# Substitutions in a minibinder against a cupin domain

An arginine projects from a helix of the target, offering a positive charge at its tip and an aliphatic stem along its length. The site also takes in an exposed strand edge and several loops with charged residues. The target is a cupin type-2 domain-containing protein from unclassified candidate division NC10, and its partner is an 86-residue minibinder.

Target sequence: MIVHISEVEGYEAPGELTRVLRFLVDAERTNMRKLTAVMLELEPGQKTHVASHPAEEIYIILEGHPLVRVGDEERTVGPETVLAIASNEPHQISAPEDKVRCFTVASDPPLVVEARRSWKRVK

Starting binder sequence: MEEEIVDGVLIIREPVTYDTLEELEAFRDSLSAEAMKELGVPEENVIHNTEYYPDTDTYILITYFMDENGDVIRIITITGTKKPEQ

Here is the predicted structure of the unmutated complex.
């Protein structure tokens, strides 16, 4: 599968921690079951919850200047920054200044089937 | 405790109150052990995710149970709200 990110519909999380996720590579779109790739989009003022899970993740900041937390390290960073998130390491990303676009890859992540089924679809 | 079957996946939702994260994790481990026994799945087919929502001091502990193909067959979601201070 070869796809431009703009061709992939997003899912908008409801409520206070609203944000957009684009599921670029997952088991529903491909036969890939060991890796998932997701674009995370945060408008100014948006943030994620604090997450911890066995799946390892790599984040690459494509746009914006997020405040990022990985374990005990917390920094404001810019584009072309890479985050390495170890198994069960707590992590959070916020957009305090500008729009953030973050490409993520996760190892064998849990499916978000229930969560995104209830989410609004966006272009 | 609520139970629902969605697309062949049994989803169990357990709202509780908690004093400490350790207490909440122990409750999750107890429910997970019972589910593993019922399903006959090994620990390697069980994934624990944690979500923390600072504004409401709420934890959501989500446990996924997978078959030998890596397909999810059961989900247990524990929503932990902080006990009021006494």
């Amino acid at each position: 599968m070869i796809v431009h990110i703009s061709e992939v519909e997003g899912y908008e999380a409801p409520g206070e921690l609203t944000r957009v996720l684009r599921f670029l590579v997952d088991a529903e779109r491909t036969n890939m079951r060991k890796l998932t790739a997701v674009m995370l989009e945060l408008e100014p003022g948006q943030k994620t919850h604090v997450a911890s899970h066995p799946a390892e993740e790599i984040y690459i900041i494509l746009e914006g200047h997020p405040l990022v937390r990985v374990g005990d390290e917390e920094r404001t960073v810019g584009p072309e920054t890479v985050l390495a998130i170890a198994s069960n390491e707590p992590h959070q990303i916020s957009a305090p200044e500008d729009k953030v676009r973050c490409f993520t890859v996760a190892s064998d992540p849990p499916l978000v089937v229930e969560a995104r089924r209830s989410w609004k679809r966006v272009k | 405790m609520e139970e629902e079957i969605v697309d062949g996946v049994l989803i169990i939702r357990e709202p509780v109150t908690y004093d400490t994260l350790e207490e909440l994790e122990a409750f999750r481990d107890s429910l997970s052990a019972e589910a593993m026994k019922e399903l006959g799945v090994p620990e390697e087919n069980v994934i624990h995710n944690t979500e923390y929502y600072p504004d409401t001091d709420t934890y959501i502990l989500i446990t996924y149970f997978m078959d030998e193909n890596g397909d999810v067959i059961r989900i247990i979601t524990i929503t932990g709200t902080k006990k009021p201070e006494q």

All structures and binding changes here are computed predictions, not measurements. Each step modifies the reference, the best design so far, and only substitutions that improve on it are carried forward.

## Step 1: D7W and D71T

The binder's loop residues Asp7 and Asp71 form salt bridges with target Arg117 and Arg33, respectively. The D7W/D71T mutant is classified as strongly affinity-reducing in the prediction. No reliable bound arrangement emerges. Lost charge pairing or the bulk of tryptophan may be responsible, but neither substitution can be singled out.

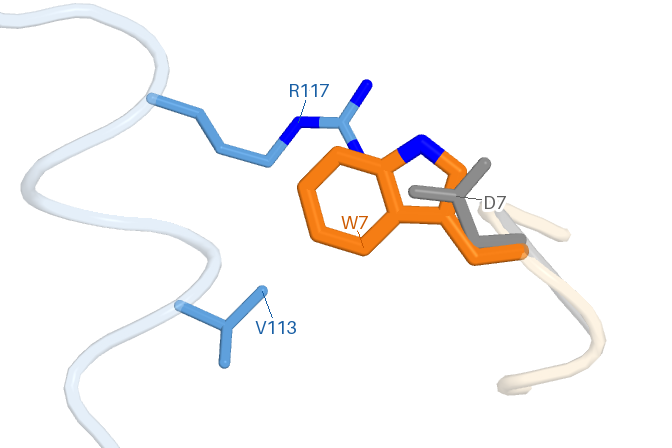
D7W, overlaid on the earlier pose near target Val113 and Arg117, with the old side chain gray, the new one orange and target residues blue. Here and below, any dashes link polar atoms that lie close in one sampled model; the description keeps to bonds found in a majority of the models.

## Step 2: D7E

D7E lengthens the binder acid that pairs with target Arg117. Under this substitution, predicted affinity holds steady, and the reference stands. Glu7 makes no persistent contact, while binder Val6 settles against the arginine. The salt bridge therefore seems dispensable, or replaceable by nonpolar contact.

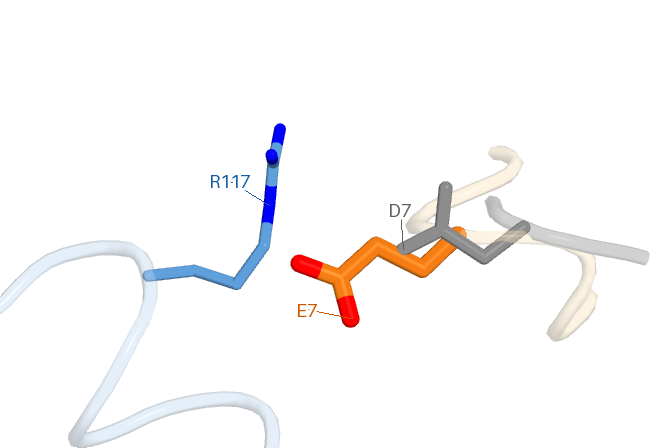
D7E beside target Arg117.

## Step 3: R13A and D55A

Binder Arg13, in the second strand, has no lasting target contact, and Asp55, in a loop, only grazes target Lys47. With R13A and D55A, modelled binding weakens sharply. The binder can no longer be placed with confidence, a loss that such sparse contacts do not explain.

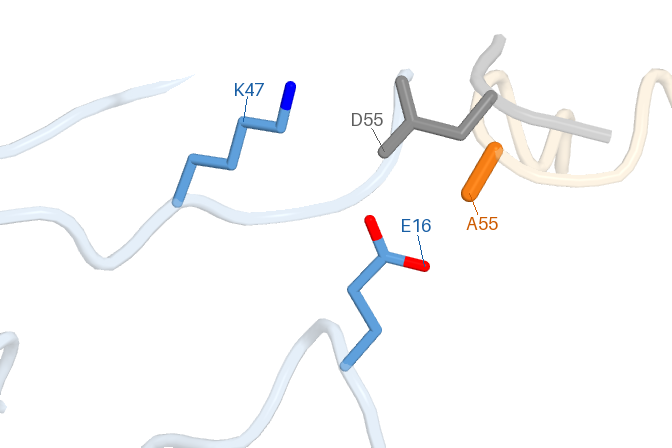
D55A, overlaid on the earlier pose near target Glu16 and Lys47.

## Step 4: H48M, E51L and Y53R

In the binder's third strand, His48 brushes target His53 and Pro54, Glu51 rests on target His49, and Tyr53 lies against target Leu17 and His49. The prediction classes the H48M/E51L/Y53R mutant as strongly affinity-reducing. Its position on the target is uncertain. The substitutions may together disturb the strand that pairs with the target's edge.

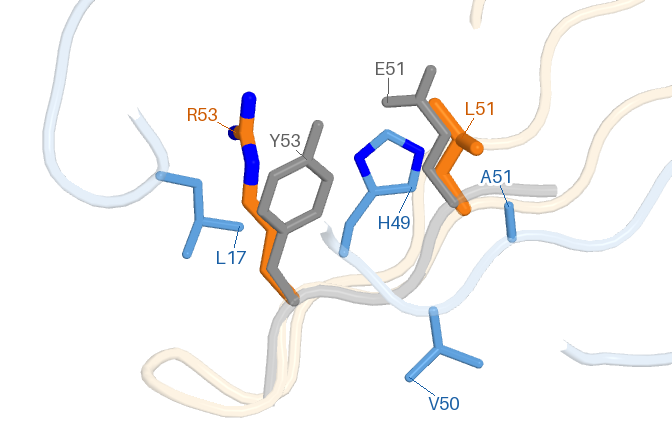
Y53R and E51L, overlaid on the earlier pose near target Leu17, His49, Val50 and Ala51.

## Step 5: Y52E and Y53N

Binder Tyr52 touches target Val50 and shares a backbone hydrogen bond with it, while Tyr53 covers target Leu17 and His49. Under Y52E and Y53N, predicted affinity goes up, and the variant becomes the reference.

Glu52 keeps the backbone bond. Asn53 still meets target Leu17 and adds a hydrogen bond to target Glu16. Binder Glu51 now hydrogen-bonds to target His49, and binder Val6 and Val9 close on target Arg117. A small neutral donor plausibly suits the acidic loop, although the two substitutions are not separated.

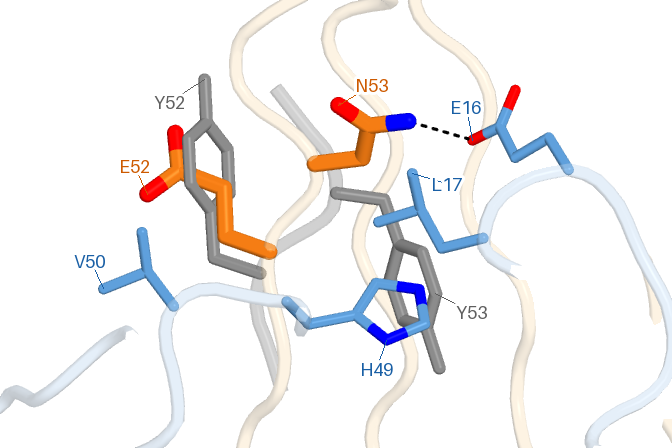
Y53N and Y52E with target Glu16, Leu17, His49 and Val50.

## Step 6: E51V and I75L

Binder Glu51 hydrogen-bonds to target His49 and lies against it and Ala51; binder Ile75, in the fifth strand, contacts target Glu114. With E51V and I75L, computed binding weakens. Both new side chains retain the packing, but valine cannot accept the hydrogen bond, a likely cost. Other contacts also shift, including the loss of binder Ile60 from target His49, so the cause remains uncertain.

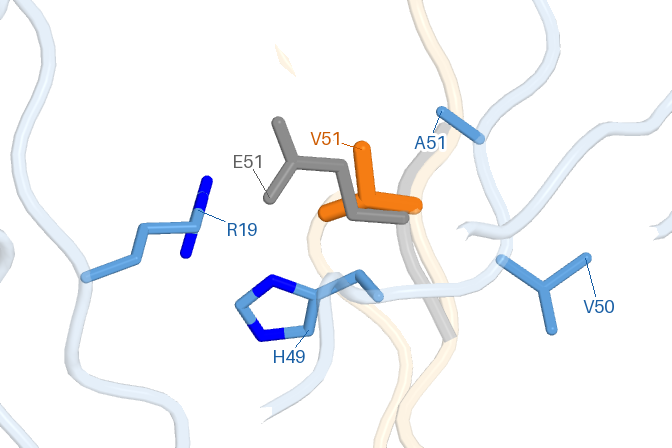
E51V with target Arg19, His49, Val50 and Ala51.

## Step 7: T50W

Binder Thr50 pairs through its backbone with target Ser52. The T50W mutant is predicted to be affinity-reducing. Tryptophan preserves that bond and leans on the serine, but binder Thr56 loses its hydrogen bond to target Glu16, and binder Tyr64 trades target Glu114 for Pro110. The large ring may shift how the sheet sits, outweighing its added contact.

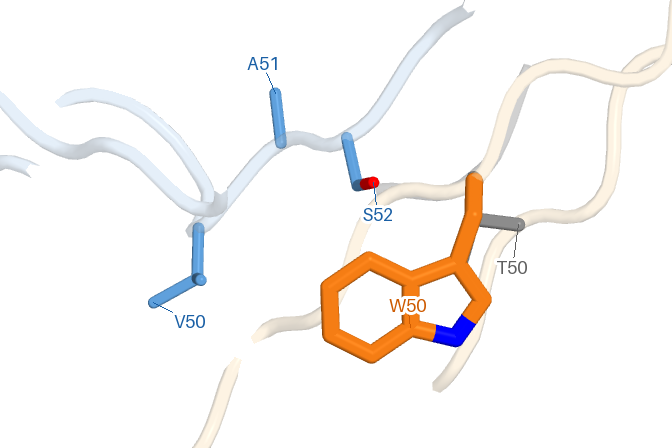
T50W with target Val50, Ala51 and Ser52.

## Step 8: Y64F

Tyr64, in the binder's fourth strand, lies against Leu111 and Glu114 of the target helix. Under Y64F, which removes only the hydroxyl, modelled affinity goes up, giving a new reference.

Phe64 sits on target Pro110 and Leu111, and binder Ile47 also reaches that proline, although binder Asp7 loses its salt bridge. A wholly nonpolar ring probably suits this hydrophobic patch because it has no hydroxyl to strip of water.

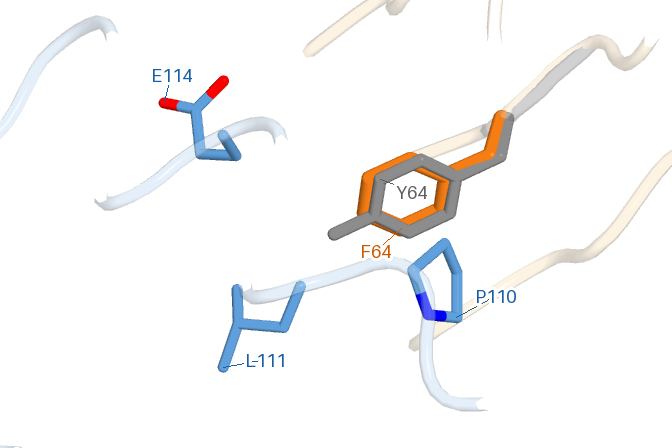
Y64F with target Pro110, Leu111 and Glu114.

## Step 9: V6L and I60L

Binder Val6 holds target Arg117 through packing and a backbone hydrogen bond, and binder Ile60 rests on target His49. With V6L and I60L, predicted binding holds steady, so neither is kept. Leu6 extends to target Ser118, but Leu60 scarcely reaches the histidine and binder Ile11 leaves the arginine. The gains and losses may cancel.

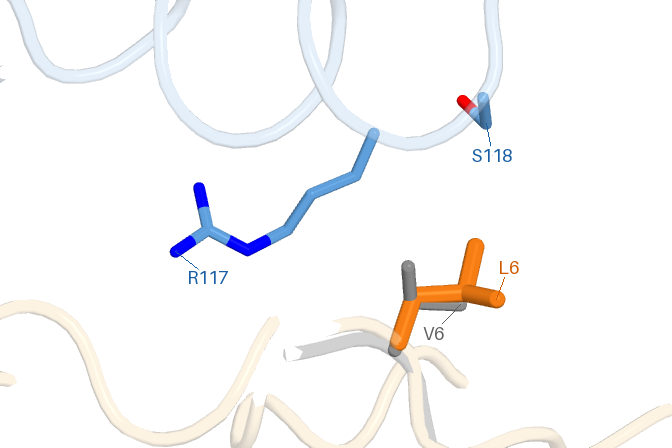
V6L with target Arg117 and Ser118.

## Step 10: V6A, V9N and D55A

Binder Val6 and Val9 both contact target Arg117, and binder Asp55 now forms a salt bridge with target Lys47. The V6A/V9N/D55A mutant is computed to be strongly affinity-reducing. Neither alanine maintains contact, Asn9 only skims the arginine, and binder Ile11 loses it too. Dismantling this nonpolar cluster and removing the salt bridge could each contribute.

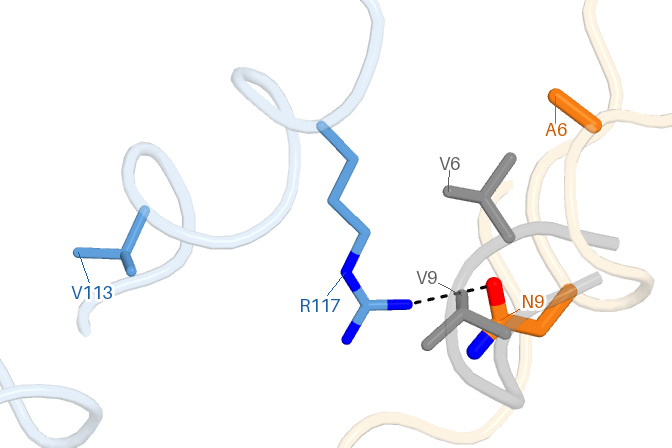
V9N and V6A with target Val113 and Arg117.

## Step 11: E52L, M66K and E85K

Binder Glu52 bonds to target Val50 through its backbone, whereas Met66, in the binder's fourth strand, and Glu85, near its end, have no stable target contacts. Under E52L, M66K and E85K, expected affinity rises, and all three enter the reference.

Lys66 forms a salt bridge with target Asp108, Leu52 keeps the backbone bond, and Lys85 remains unengaged. Binder Thr58 also gains packing against target Glu16. The new charge pair is the most evident explanation, but this step does not isolate it.

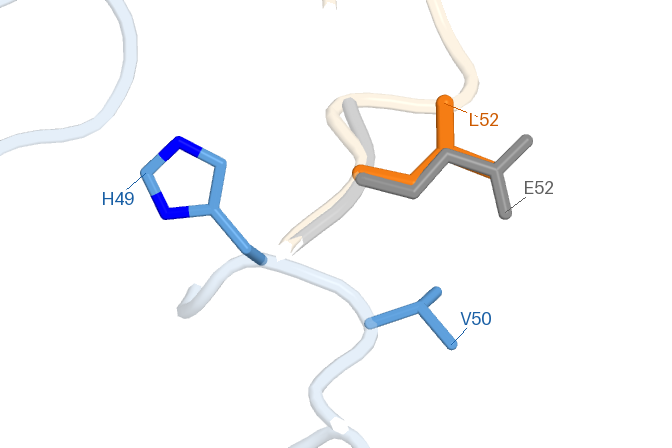
E52L with target His49 and Val50.

## Step 12: I62V and K66Q

Binder Ile62 lightly touches target Leu111 and Glu114, and Lys66 pairs with target Asp108. With I62V and K66Q, predicted binding weakens. Neutral Gln66 hardly meets the aspartate, and Val62 grazes only the glutamate. Binder Arg13 gains a hydrogen bond to target Ser118. The result supports a role for the salt bridge, though the smaller valine may share the cost.

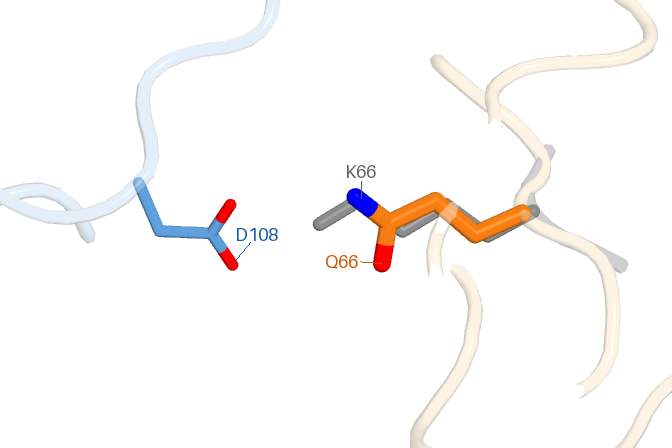
K66Q beside target Asp108.

## Step 13: N49Y and N53D

Binder Asn49 rests on target His53, while binder Asn53 hydrogen-bonds to target Glu16 and touches Leu17. The N49Y/N53D mutant is classified as affinity-reducing in the prediction.

Tyr49 adds contact with target Pro110, and binder Glu51 pairs with target Arg19. However, Asp53 brings a negative charge close to target Glu16, which also loses its hydrogen bonds from binder Thr56 and Thr58. Repulsion probably breaks up this polar network, though an effect of the tyrosine cannot be excluded.

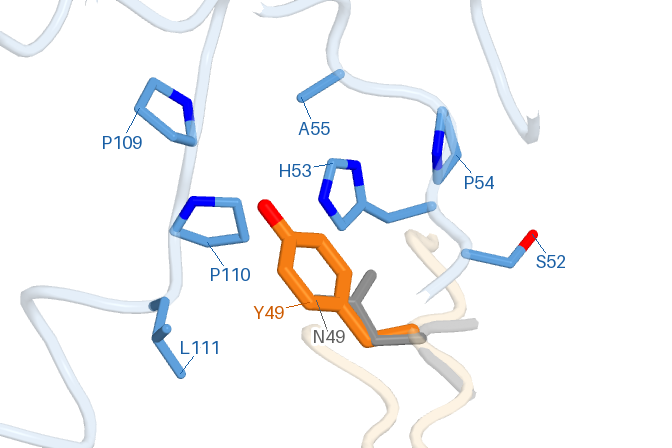
N49Y among target residues including His53, Pro54, Pro110 and Leu111.

## Step 14: N53H and V72A

Binder Asn53 engages target Glu16 and Leu17, and Val72, in a binder loop, lies against target Val113. Under N53H and V72A, computed affinity falls steeply. The new histidine preserves the asparagine's contacts, but Ala72 disengages. Target Arg117 loses its backbone bonds with binder Val6 and Asp7 and its packing with Val9, despite a restored Asp7 salt bridge. This suggests a loosened hold on the helix, without establishing which substitution causes it.

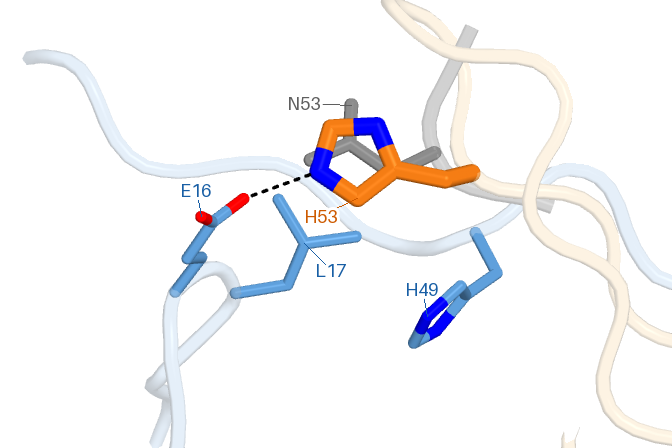
N53H with target Glu16, Leu17 and His49.

## Step 15: I60V and I75M

Binder Ile60 and Ile75 contact target His49 and Glu114, respectively. With I60V and I75M, modelled binding weakens greatly. Both new side chains make only glancing contact. Target Arg117 again exchanges the backbone bonds for a salt bridge, and it loses binder Ile11. The shape of one or both isoleucines may help seat the whole sheet.

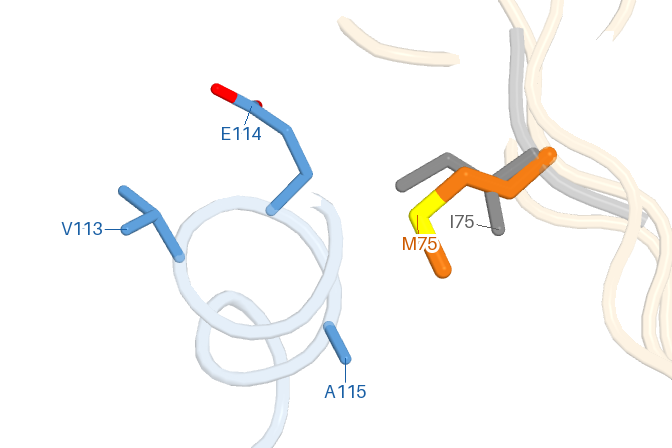
I75M with target Val113, Glu114 and Ala115.

## Step 16: D71K

Binder Asp71 forms a salt bridge with target Arg33. The charge-reversed D71K mutant is predicted to be affinity-reducing. Lys71 finds no lasting partner, and binder Asp7 loses its backbone bond to target Arg117. The missing charge pair is the likely cause, consistent with the first step.

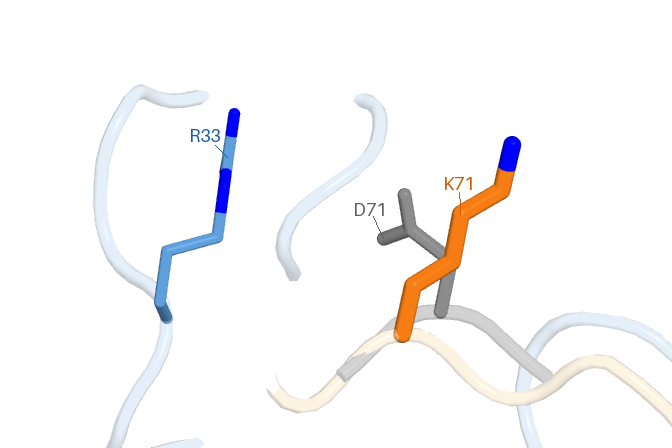
D71K beside target Arg33.

## The resulting design

The best design is the reference from step 11, which is predicted to bind far better than the start. Its net substitutions are Y52L, Y53N, Y64F, M66K and E85K.

Final binder sequence: MEEEIVDGVLIIREPVTYDTLEELEAFRDSLSAEAMKELGVPEENVIHNTELNPDTDTYILITFFKDENGDVIRIITITGTKKPKQ

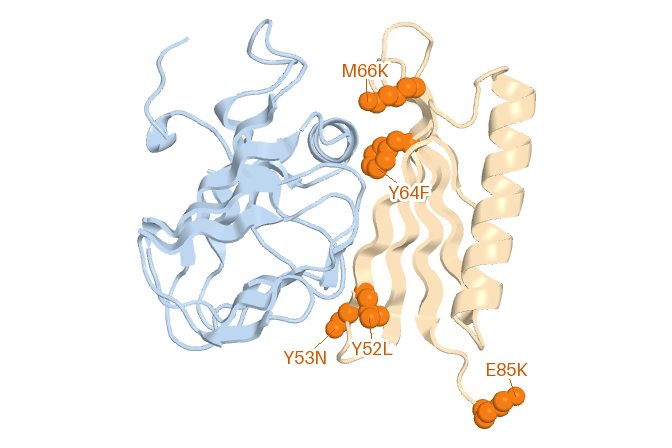
The final complex, with the target pale blue, the binder pale orange and side chains that differ from the start as orange spheres.

## What this target wants from a binder

The predictions favor a strand whose positions 50 and 52 pair through the backbone with target Ser52 and Val50. Binder position 52 keeps that bond with varied side chains, while position 50 does better with threonine than tryptophan. Nearby, they favor glutamate at 51 for target His49, and neutral donors at 53, 56 and 58 for target Glu16.

Along the target helix, the favored binder side chains are nonpolar: phenylalanine at 64 for Pro110 and Leu111, valine at 72 for Val113, isoleucine at 75 for Glu114, and branched aliphatic residues at 6, 9 and 11 around Arg117. Packing and backbone bonds to that arginine appear more useful than a salt bridge. Elsewhere, the favored design sets binder Ile60 against target His49 and pairs binder Asp55, Lys66 and Asp71 with target Lys47, Asp108 and Arg33, respectively.

The predictions disfavor like charges facing target Glu16 or Arg33, a ring hydroxyl at binder position 64, and trimming of the nonpolar contacts. The preferences at binder positions 50, 64 and 71 rest on single substitutions; the others are inferred from combined changes and modelled contacts.